# Tuning an antibody against a bacterial AsnC family transcriptional regulator

The target, a bacterial AsnC family transcriptional regulator: MGLRAYLLIRIADDVSREQAEKALRQVEGMPEVDFADPVVGSYDLVVMVETAQNAGAVAEQICRLAWVKSLEILKITTSFERHRAPAA

The starting antibody Fv, with heavy and light chains each numbered sequentially: VH: EVQLVESGGGLVQPGGSLRLSCAASGFTLSDYAMHWVRQAPGQGLEWVAYISTYRGSTSYADSVKGRFTISADTSKNTAYLQMNSLRAEDTAVYYCARDIGEDEAYVIYGALAYWGQGTLVTVSS VL: DIQMTQSPSSLSASVGDRVTITCRASQSIDYRLAWYQQKPGKAPKLLIYSADRLQSGVPSRFSGSRSGTDFTLTISSLQPEDFATYYCQQHGGDPPLLTFGQGTKVEIK

Here is the predicted structure of the unmutated complex.
């Protein structure tokens, strides 16, 4: 069970800059969010979450938000996993 | 293998109550959002209710709000739909369904990947 | 509320035909749309999610596309086992409520 994770988010196509800044504030207001940073590249937002139980539940809550186009979860581990996950 | 098995359907009079169960196997219920969807005889699909993994938050269709309550018992790996003040228009096959959830790294909400076979609720005087 | 207008309500086609079914959302839902197949007496089966992503185990003759608020399910070469009713379903609202289209019955001649 992952207690910490990075969430890599693409923002929905129709979201204005003003709406995106509001969305950032919404995410930053969640108690489980350590940080949320707008980024340039393949994603629009990187969010670090830390939770007592299940980082996946925090990811589901954020994924439900209308401004989220897609969300990938990268669960933080204490050791390297050398095997790749099966392709989606 | 993911399986969902609904139970608790039957014949009930208008104004009565009924509790449906959705027994889950092959996954941990608390890891996925769960839904109820119904289909009246000869009609289309109608979403009824959903329970989130995040703090157990719930949502309901307007047609059932105030009368139906979705819940989950993680110790039994079972979701429930408590239906009160039943009306004739509630007659339908009721399905429970599971969201995709995590598909490898992707978190996918709102697409119902797994369904039970349904349980019939008939509301008739 | 977001309304889904699905068309046609029914169609008849021959094996091998290209079949298209459309849904239009009453407002923007981005890519938050799924397609389902339902055969008589069975639960629905997810075909397409996120407007254009094929669910595992679904034949590649099924595809989905989006143009603005217009969404299309295409069956490139209809097979006898594709006789069914097809539904679109959105979850773009806030709070996130799910809405199904009214369905399209595909009959094979």
């Amino acid at each position: 069970m992952g207690l910490r994770a990075y969430l890599l988010i693409r923002i929905a196509d129709d979201v204005s800059r003003e709406q995106a800044e509001k969305a950032l504030r919404q995410v930053e207001g969640m108690p489980e969010v350590d940080f949320a940073d707008p980024v340039v590249g393949s994603y629009d937002l990187v969010v670090m979450v830390e939770t007592a139980q299940n980082a996946g539940a925090v990811a589901e809550q954020i994924c439900r938000l209308a401004w989220v186009k897609s969300l990938e979860i990268l669960k933080i581990t204490t050791s390297f996993e050398r095997h790749r996950a099966p392709a989606a | 293998e993911v399986q969902l098995v609904e139970s608790g359907g039957g014949l009930v009079q208008p104004g009565g109550s009924l509790r449906l169960s959705c027994a889950a196997s092959g996954f941990t219920l608390s890891d996925y959002a769960m839904h109820w969807v119904r289909q009246a005889p000869g009609q289309g699909l109608e979403w009824v209710a959903y329970i989130s993994t995040y703090r157990g938050s719930t949502s309901y269709a307007d047609s059932v709000k105030g009368r139906f309550t979705i819940s989950a018992d993680t110790s039994k790996n079972t979701a429930y739909l408590q239906m009160n003040s039943l009306r004739a228009e509630d007659t339908a096959v009721y399905y429970c369904a599971r969201d995709i959830g995590e598909d490898e790294a992707y978190v996918i909400y709102g697409a119902l990947a797994y369904w039970g076979q349904g349980t019939l609720v008939t509301v008739s005087s | 509320d977001i309304q889904m207008t699905q068309s046609p309500s029914s169609l008849s086609a021959s094996v091998g035909d290209r079949v298209t079914i459309t849904c239009r959302a009453s407002q923007s839902i981005d890519y938050r749309l799924a397609w389902y197949q339902q055969k008589p007496g069975k639960a629905p089966k997810l075909l397409i999610y996120s407007a254009d992503r094929l669910q595992s185990g679904v034949p590649s003759r099924f595809s989905g596309s989006r143009s603005g608020t217009d969404f299309t399910l295409t069956i490139s070469s209809l097979q006898p086992e594709d006789f069914a009713t097809y539904y679109c379903q959105q979850h773009g609202g806030d709070p996130p409520l799910l809405t199904f289209g009214q369905g399209t019955k595909v009959e094979i001649k």

All structures and outcomes here are computed rather than measured, with each effect coming from a comparison of predicted interfaces.

## The loops facing target Glu60 and Arg64

Round 1 makes the heavy replacements R55K/Y109F and scores far above the starting design. In CDR-H2, heavy Arg55 forms a salt bridge with target Glu32, whereas lysine only grazes that area. In CDR-H3, heavy Phe109 keeps the tyrosine's packing on target Arg64 and adds Glu60. Dropping the hydroxyl may let the ring settle against this helix, though neither replacement is tested alone. Both carry forward as the current lead.

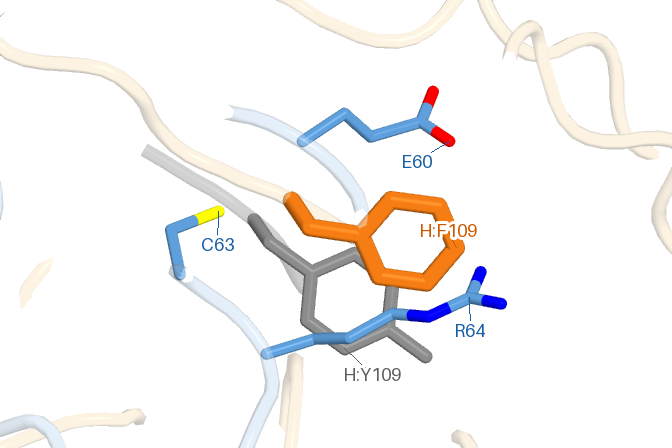
Heavy Y109F, with the old side chain gray, the new one orange, and target Glu60, Cys63 and Arg64 blue. The close-ups each come from a single predicted structure, whose polar contacts are dashed; the description keeps to bonds found in a majority of the models.

Round 2 pairs heavy F109L with light D30H, for a large predicted loss. The model cannot place the antibody reliably, so there are no new contacts to read. Leucine may be a poor substitute for the flat ring against target Glu60 and Arg64, or histidine may fit badly beside target Ala12.

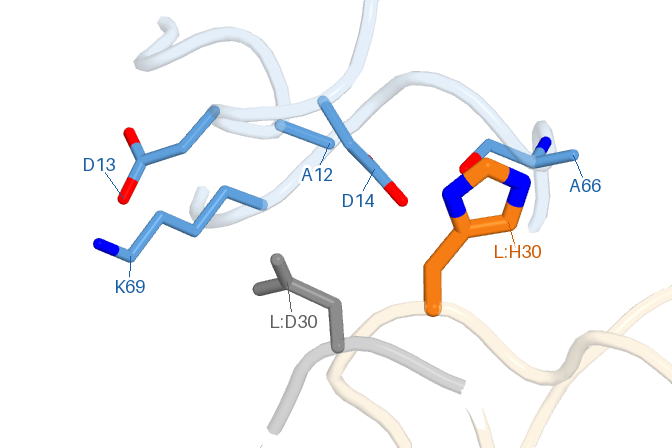
Light D30H near target Ala12, Asp13 and Asp14.

Round 3, heavy Y50Q with light S28H, is predicted to be harmless but no help. Heavy Gln50 gives up the tyrosine's hydrogen bond and packing with target Arg64, which instead engages light Asp94 and Pro96. Light His28 rests on target Asp14, which serine hardly reaches. These trades may cancel out, and the current lead stays.

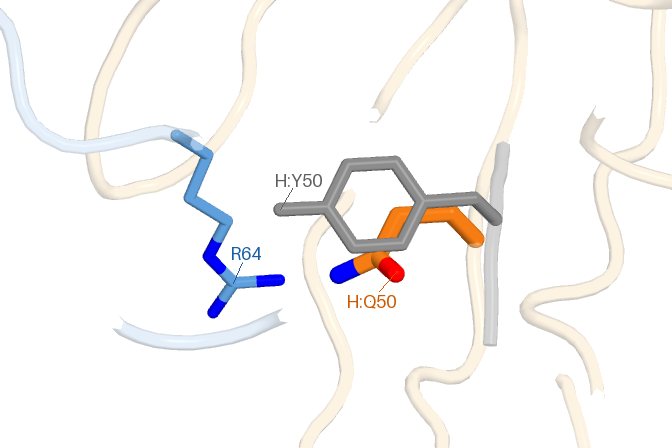
Heavy Y50Q beside target Arg64.

## CDR-H3 and the loops flanking it

With heavy Y106L/V107E in round 4, the modelled interface deteriorates sharply, and no dependable pose emerges. In the current lead, heavy Tyr106 lies on target Glu72, while heavy Val107 nestles among target Ala59, Cys63, Leu71 and Ile73. Burying a charged glutamate in that nonpolar patch is a likely cost.

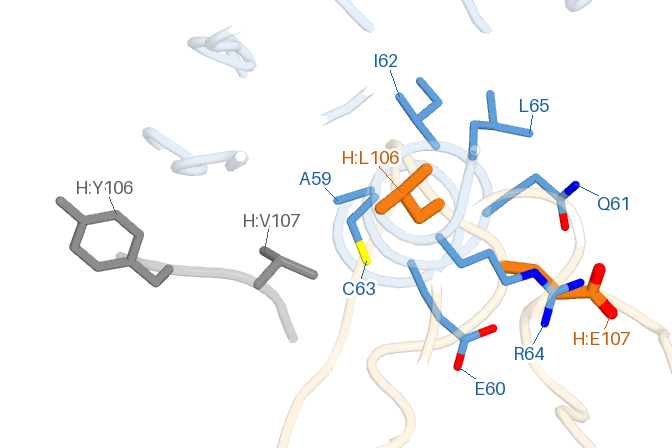
Heavy Y106L/V107E overlaid on the earlier pose, near target Ala59, Glu60 and Cys63.

Round 5 combines heavy T53L with light D30L and scores far below the current lead. Its binding mode is unresolved. Heavy Thr53 normally hydrogen-bonds to target Glu60 through both backbone and side chain, and leucine has no hydroxyl to offer. The light replacement beside target Ala12 could also contribute.

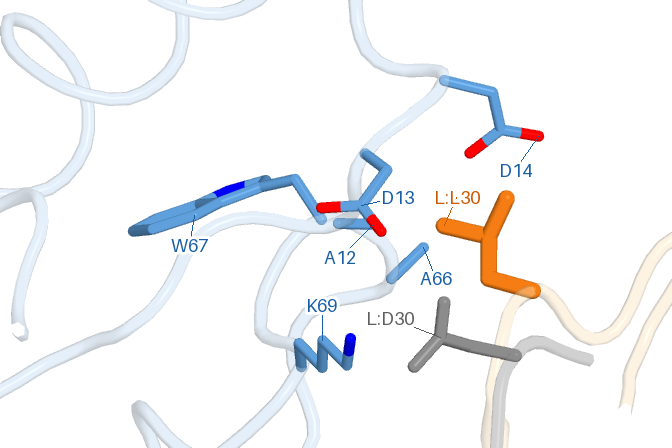
Light D30L near target Ala12, Asp13 and Lys69.

Round 6, heavy E102N/F109Y, is computed to be strongly unfavorable. Heavy Asn102 loses the glutamate's salt bridge to target Lys75. The restored heavy Tyr109 touches target Cys63 and Arg64 but leaves Glu60, and heavy Thr53 loses part of its hold on that glutamate too. Either disruption could account for the drop.

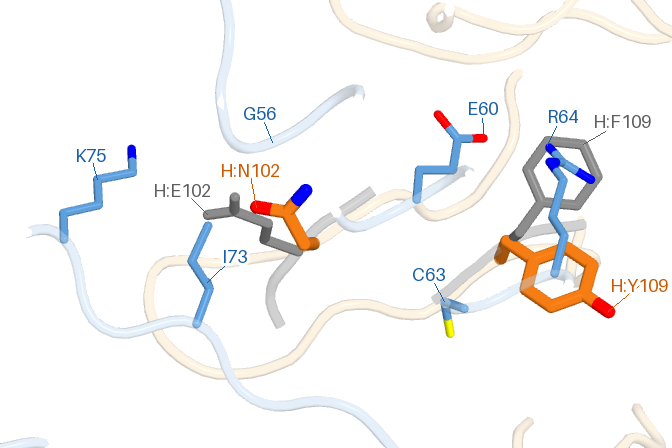
Heavy E102N/F109Y with target Glu60, Arg64 and Lys75.

Round 7 tries heavy A33Y with light Y31L, giving a predicted loss. Where alanine only brushes target Glu60, heavy Tyr33 packs along the helix and hydrogen-bonds to target Gln61 and Arg64. Light Leu31 keeps the contact with target Lys69. However, heavy Tyr50 lets go of target Arg64, and heavy Asp99 ends up near the like-charged target Glu60. The new ring seems to win its contacts at its neighbors' expense.

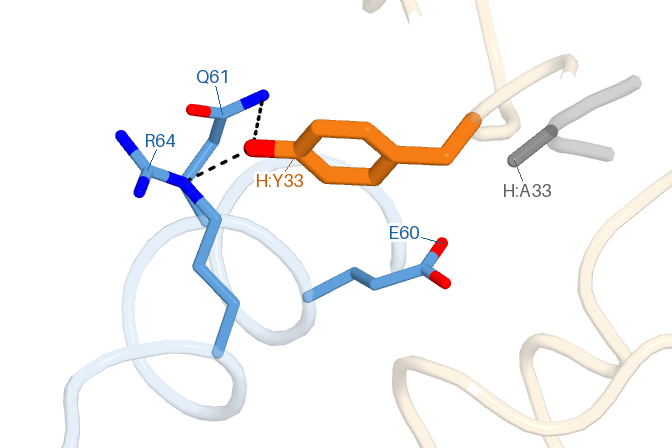
Heavy A33Y with target Glu60, Gln61 and Arg64.

## The heavy chain along the target's helix and strand

In round 8, heavy A33G/Y54W is predicted to be very harmful, and the complex has no trustworthy arrangement. Heavy Tyr54 ordinarily fits among target Met30, Glu32, Ala57, Val58 and Gln61, hydrogen-bonding to Glu32. Tryptophan may be too bulky there, while glycine at heavy position 33 may loosen CDR-H1.

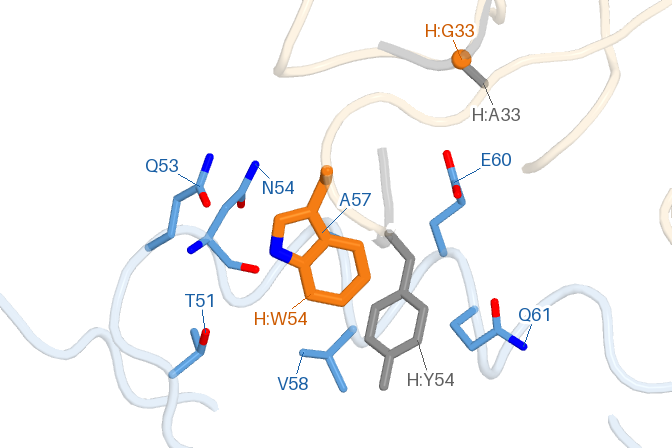
Heavy A33G/Y54W overlaid on the earlier pose, near target Ala57, Val58 and Gln61.

Round 9 brings heavy A105I and light G92N, and a large predicted loss. Heavy Ile105 still touches target Glu72 but lacks alanine's backbone hydrogen bond to target Ile73, suggesting that the branched side chain disturbs pairing with this strand. Heavy Tyr54 also slips off target Ala57. Light position 92 makes no lasting contact before or after.

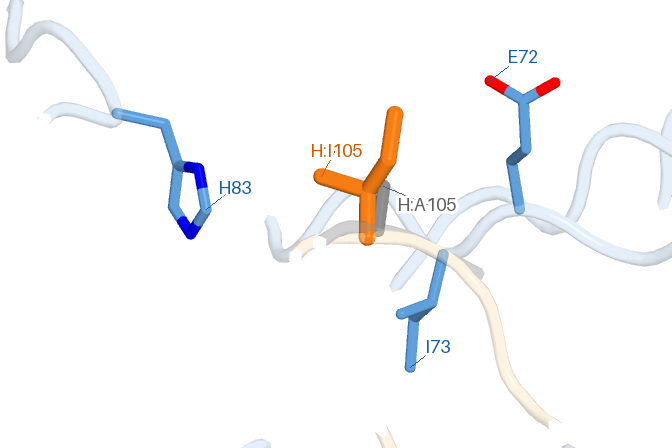
Heavy A105I beside target Glu72 and Ile73.

Heavy T53L/Y54S, in round 10, scores far below the current lead. No convincing pose is found, but the pair removes both the hydroxyl that meets target Glu60 and the ring that covers target Ala57 and Val58. That plausibly strips CDR-H2 of its main grip.

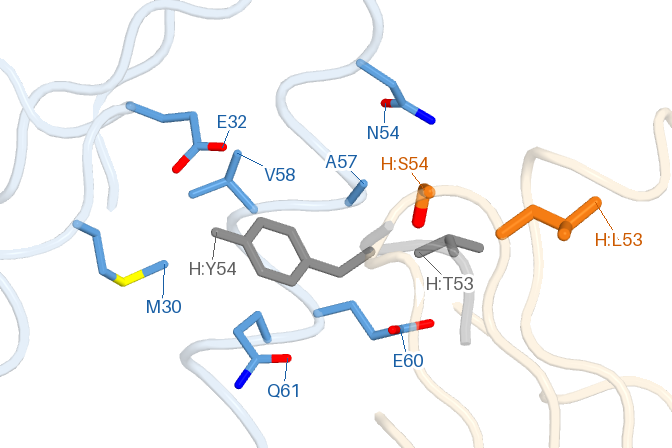
Heavy T53L/Y54S overlaid on the earlier pose, near target Glu32, Ala57 and Glu60.

Round 11 tests heavy S52E/Y54R, which is computed to be highly unfavorable. With the antibody's position uncertain, the reasons are guesses. Heavy Ser52 sits at the edge of target Glu60, where a glutamate could be repelled, and arginine may not reproduce the ring packing of heavy Tyr54.

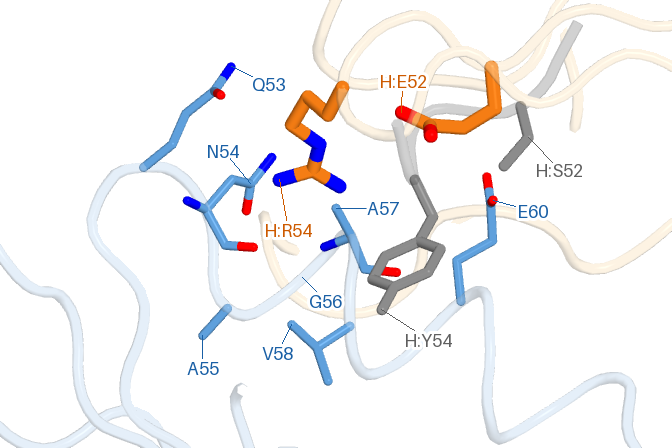
Heavy S52E/Y54R overlaid on the earlier pose, near target Ala57, Val58 and Glu60.

Under heavy A33R/S52Q in round 12, the modelled interface deteriorates badly, leaving no reliable structure. Both original residues are small and only skim target Glu60. Longer side chains may crowd the helix, even when one offers a complementary charge.

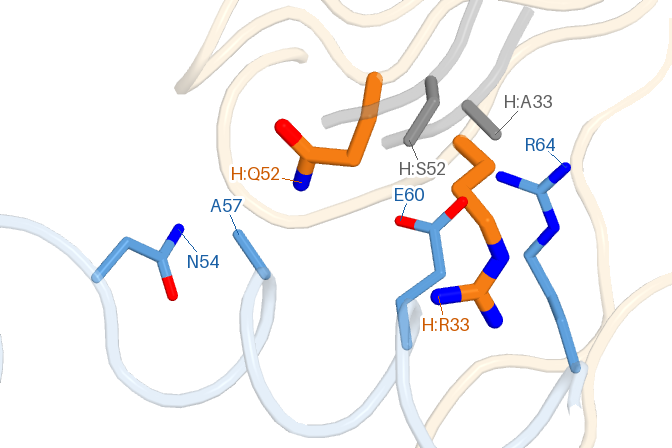
Heavy A33R/S52Q with target Ala57, Glu60 and Arg64.

## Heavy and light contacts around target Arg64

Round 13 joins heavy F109N to light Y31F, for a large predicted loss. The model settles on no clear pose. Small, polar asparagine probably cannot replace the ring lying across target Glu60 and Arg64, though removing light Tyr31's hydroxyl near target Lys69 may matter too.

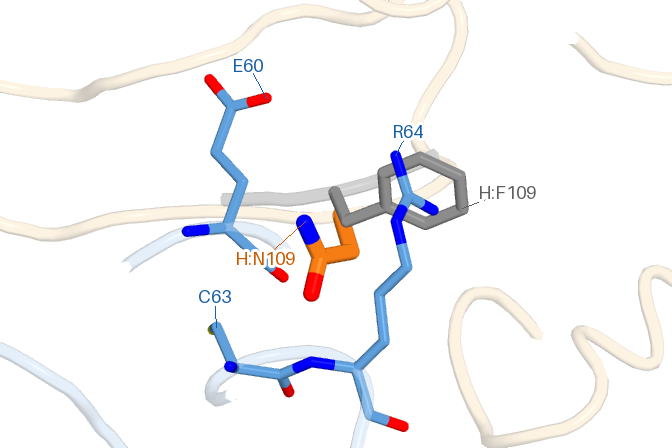
Heavy F109N with target Glu60, Cys63 and Arg64.

Round 14, heavy S52D with light P96E, is predicted to be severely harmful. Both original residues lightly touch target Arg64, so acids might seem natural partners, yet no credible complex results. Repulsion from the neighboring target Glu60 is one possible cause, and losing proline's rigidity in CDR-L3 is another.

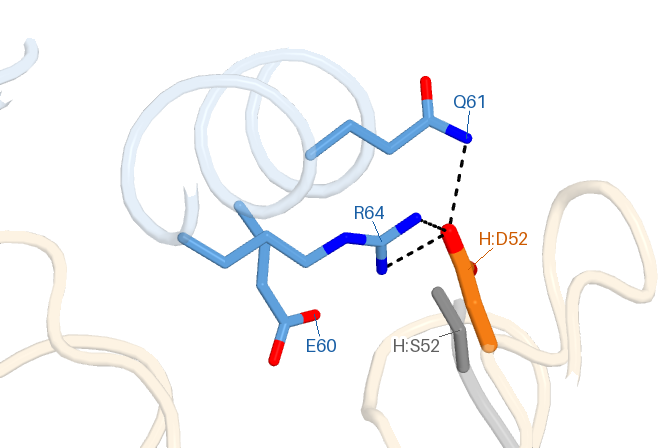
Heavy S52D with target Glu60, Gln61 and Arg64.

Round 15 combines heavy S57N with light D30I, and the modelled interface improves. Light Ile30 keeps aspartate's packing on target Ala12 without placing a negative charge beside target Asp13. Heavy Asn57 drops serine's faint contact with target Arg64, and heavy Tyr50 stops packing there, but light Arg32 gains a hydrogen bond to that residue's backbone.

Relief of repulsion is a plausible reason, but it remains unproven: histidine and leucine also remove the charge, and both fare badly alongside other replacements. This pair carries forward into the current lead.

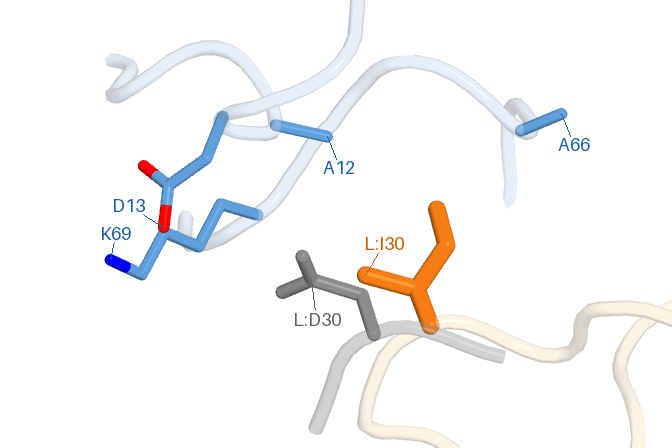
Light D30I near target Ala12 and Asp13.

## CDR-L1 and the contacts along the target's strand

Light Y31E/R32L, in round 16, scores below the current lead. Light Glu31 scarcely reaches target Lys69, on which the tyrosine rests. Light Leu32 loses all of arginine's hydrogen bonds to the backbone of target Cys63, Arg64, Leu65 and Val68. Exposed carbonyls at a helix end generally suit arginine, and a new salt bridge from light Asp94 to target Arg64 apparently cannot compensate.

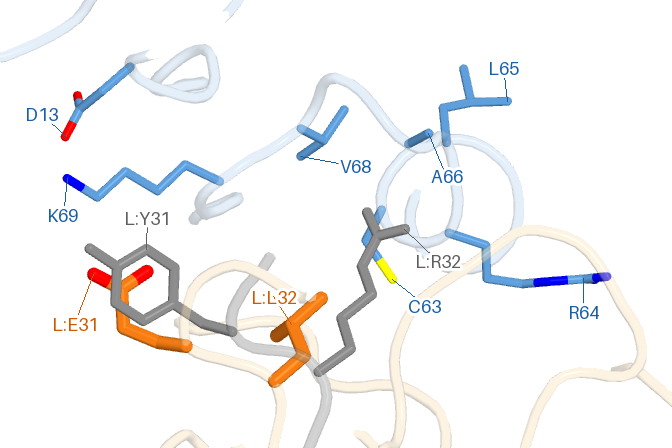
Light Y31E/R32L with target Cys63, Arg64, Leu65, Val68 and Lys69.

Round 17 makes heavy T53I/A105M and is computed to be strongly unfavorable. Heavy Ile53 still packs against target Ala57 and Glu60 but loses threonine's hydrogen bonds. Heavy Met105 keeps the backbone bond to target Ile73 while leaving Glu72, and the whole pose shifts. Packing alone may be insufficient at heavy position 53, although methionine could share the blame.

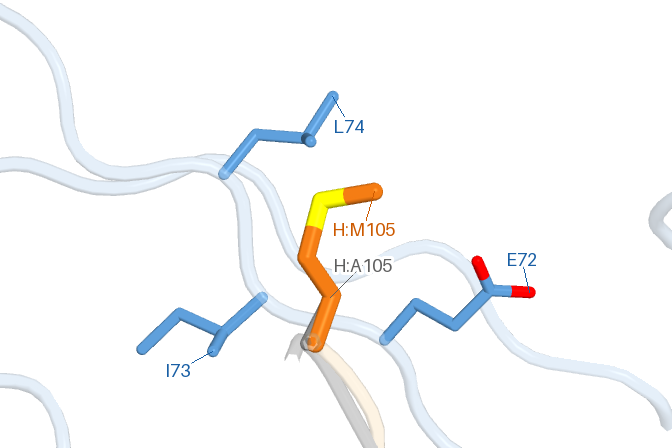
Heavy A105M beside target Glu72, Ile73 and Leu74.

## The interface as a whole

The best design comes from round 15. It carries heavy R55K/S57N/Y109F and light D30I, and scores far above the start.

Its sequence: VH: EVQLVESGGGLVQPGGSLRLSCAASGFTLSDYAMHWVRQAPGQGLEWVAYISTYKGNTSYADSVKGRFTISADTSKNTAYLQMNSLRAEDTAVYYCARDIGEDEAYVIFGALAYWGQGTLVTVSS VL: DIQMTQSPSSLSASVGDRVTITCRASQSIIYRLAWYQQKPGKAPKLLIYSADRLQSGVPSRFSGSRSGTDFTLTISSLQPEDFATYYCQQHGGDPPLLTFGQGTKVEIK

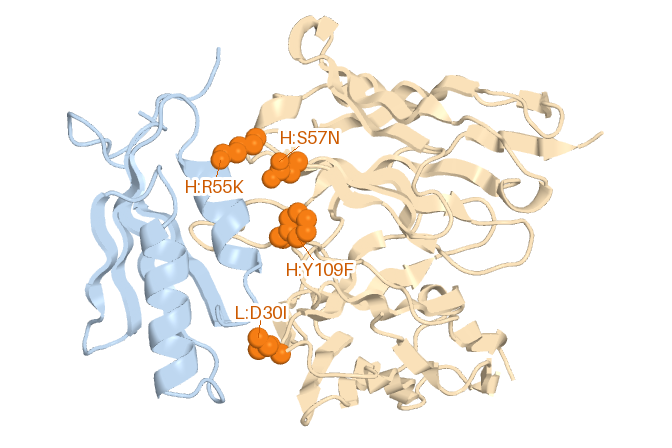
The final complex, with the target pale blue, the antibody pale orange and the replaced side chains as orange spheres.

Along the target's helix, the predictions favor a small hydrogen-bonding residue at heavy position 53, tyrosine at heavy 54 and phenylalanine at heavy 109. Along the strand, they favor compact heavy Ala105 and nonpolar Val107 for backbone pairing, with heavy Glu102 opposite target Lys75. On the light chain, they favor Arg32 at the helix end, Tyr31 against target Lys69 and uncharged Ile30 near target Asp13.

They disfavor bulk at heavy positions 33, 52 and 105, acids near target Glu60, and charge in the patch around heavy Val107. Since every round changes two residues, each of these preferences is an inference from paired replacements.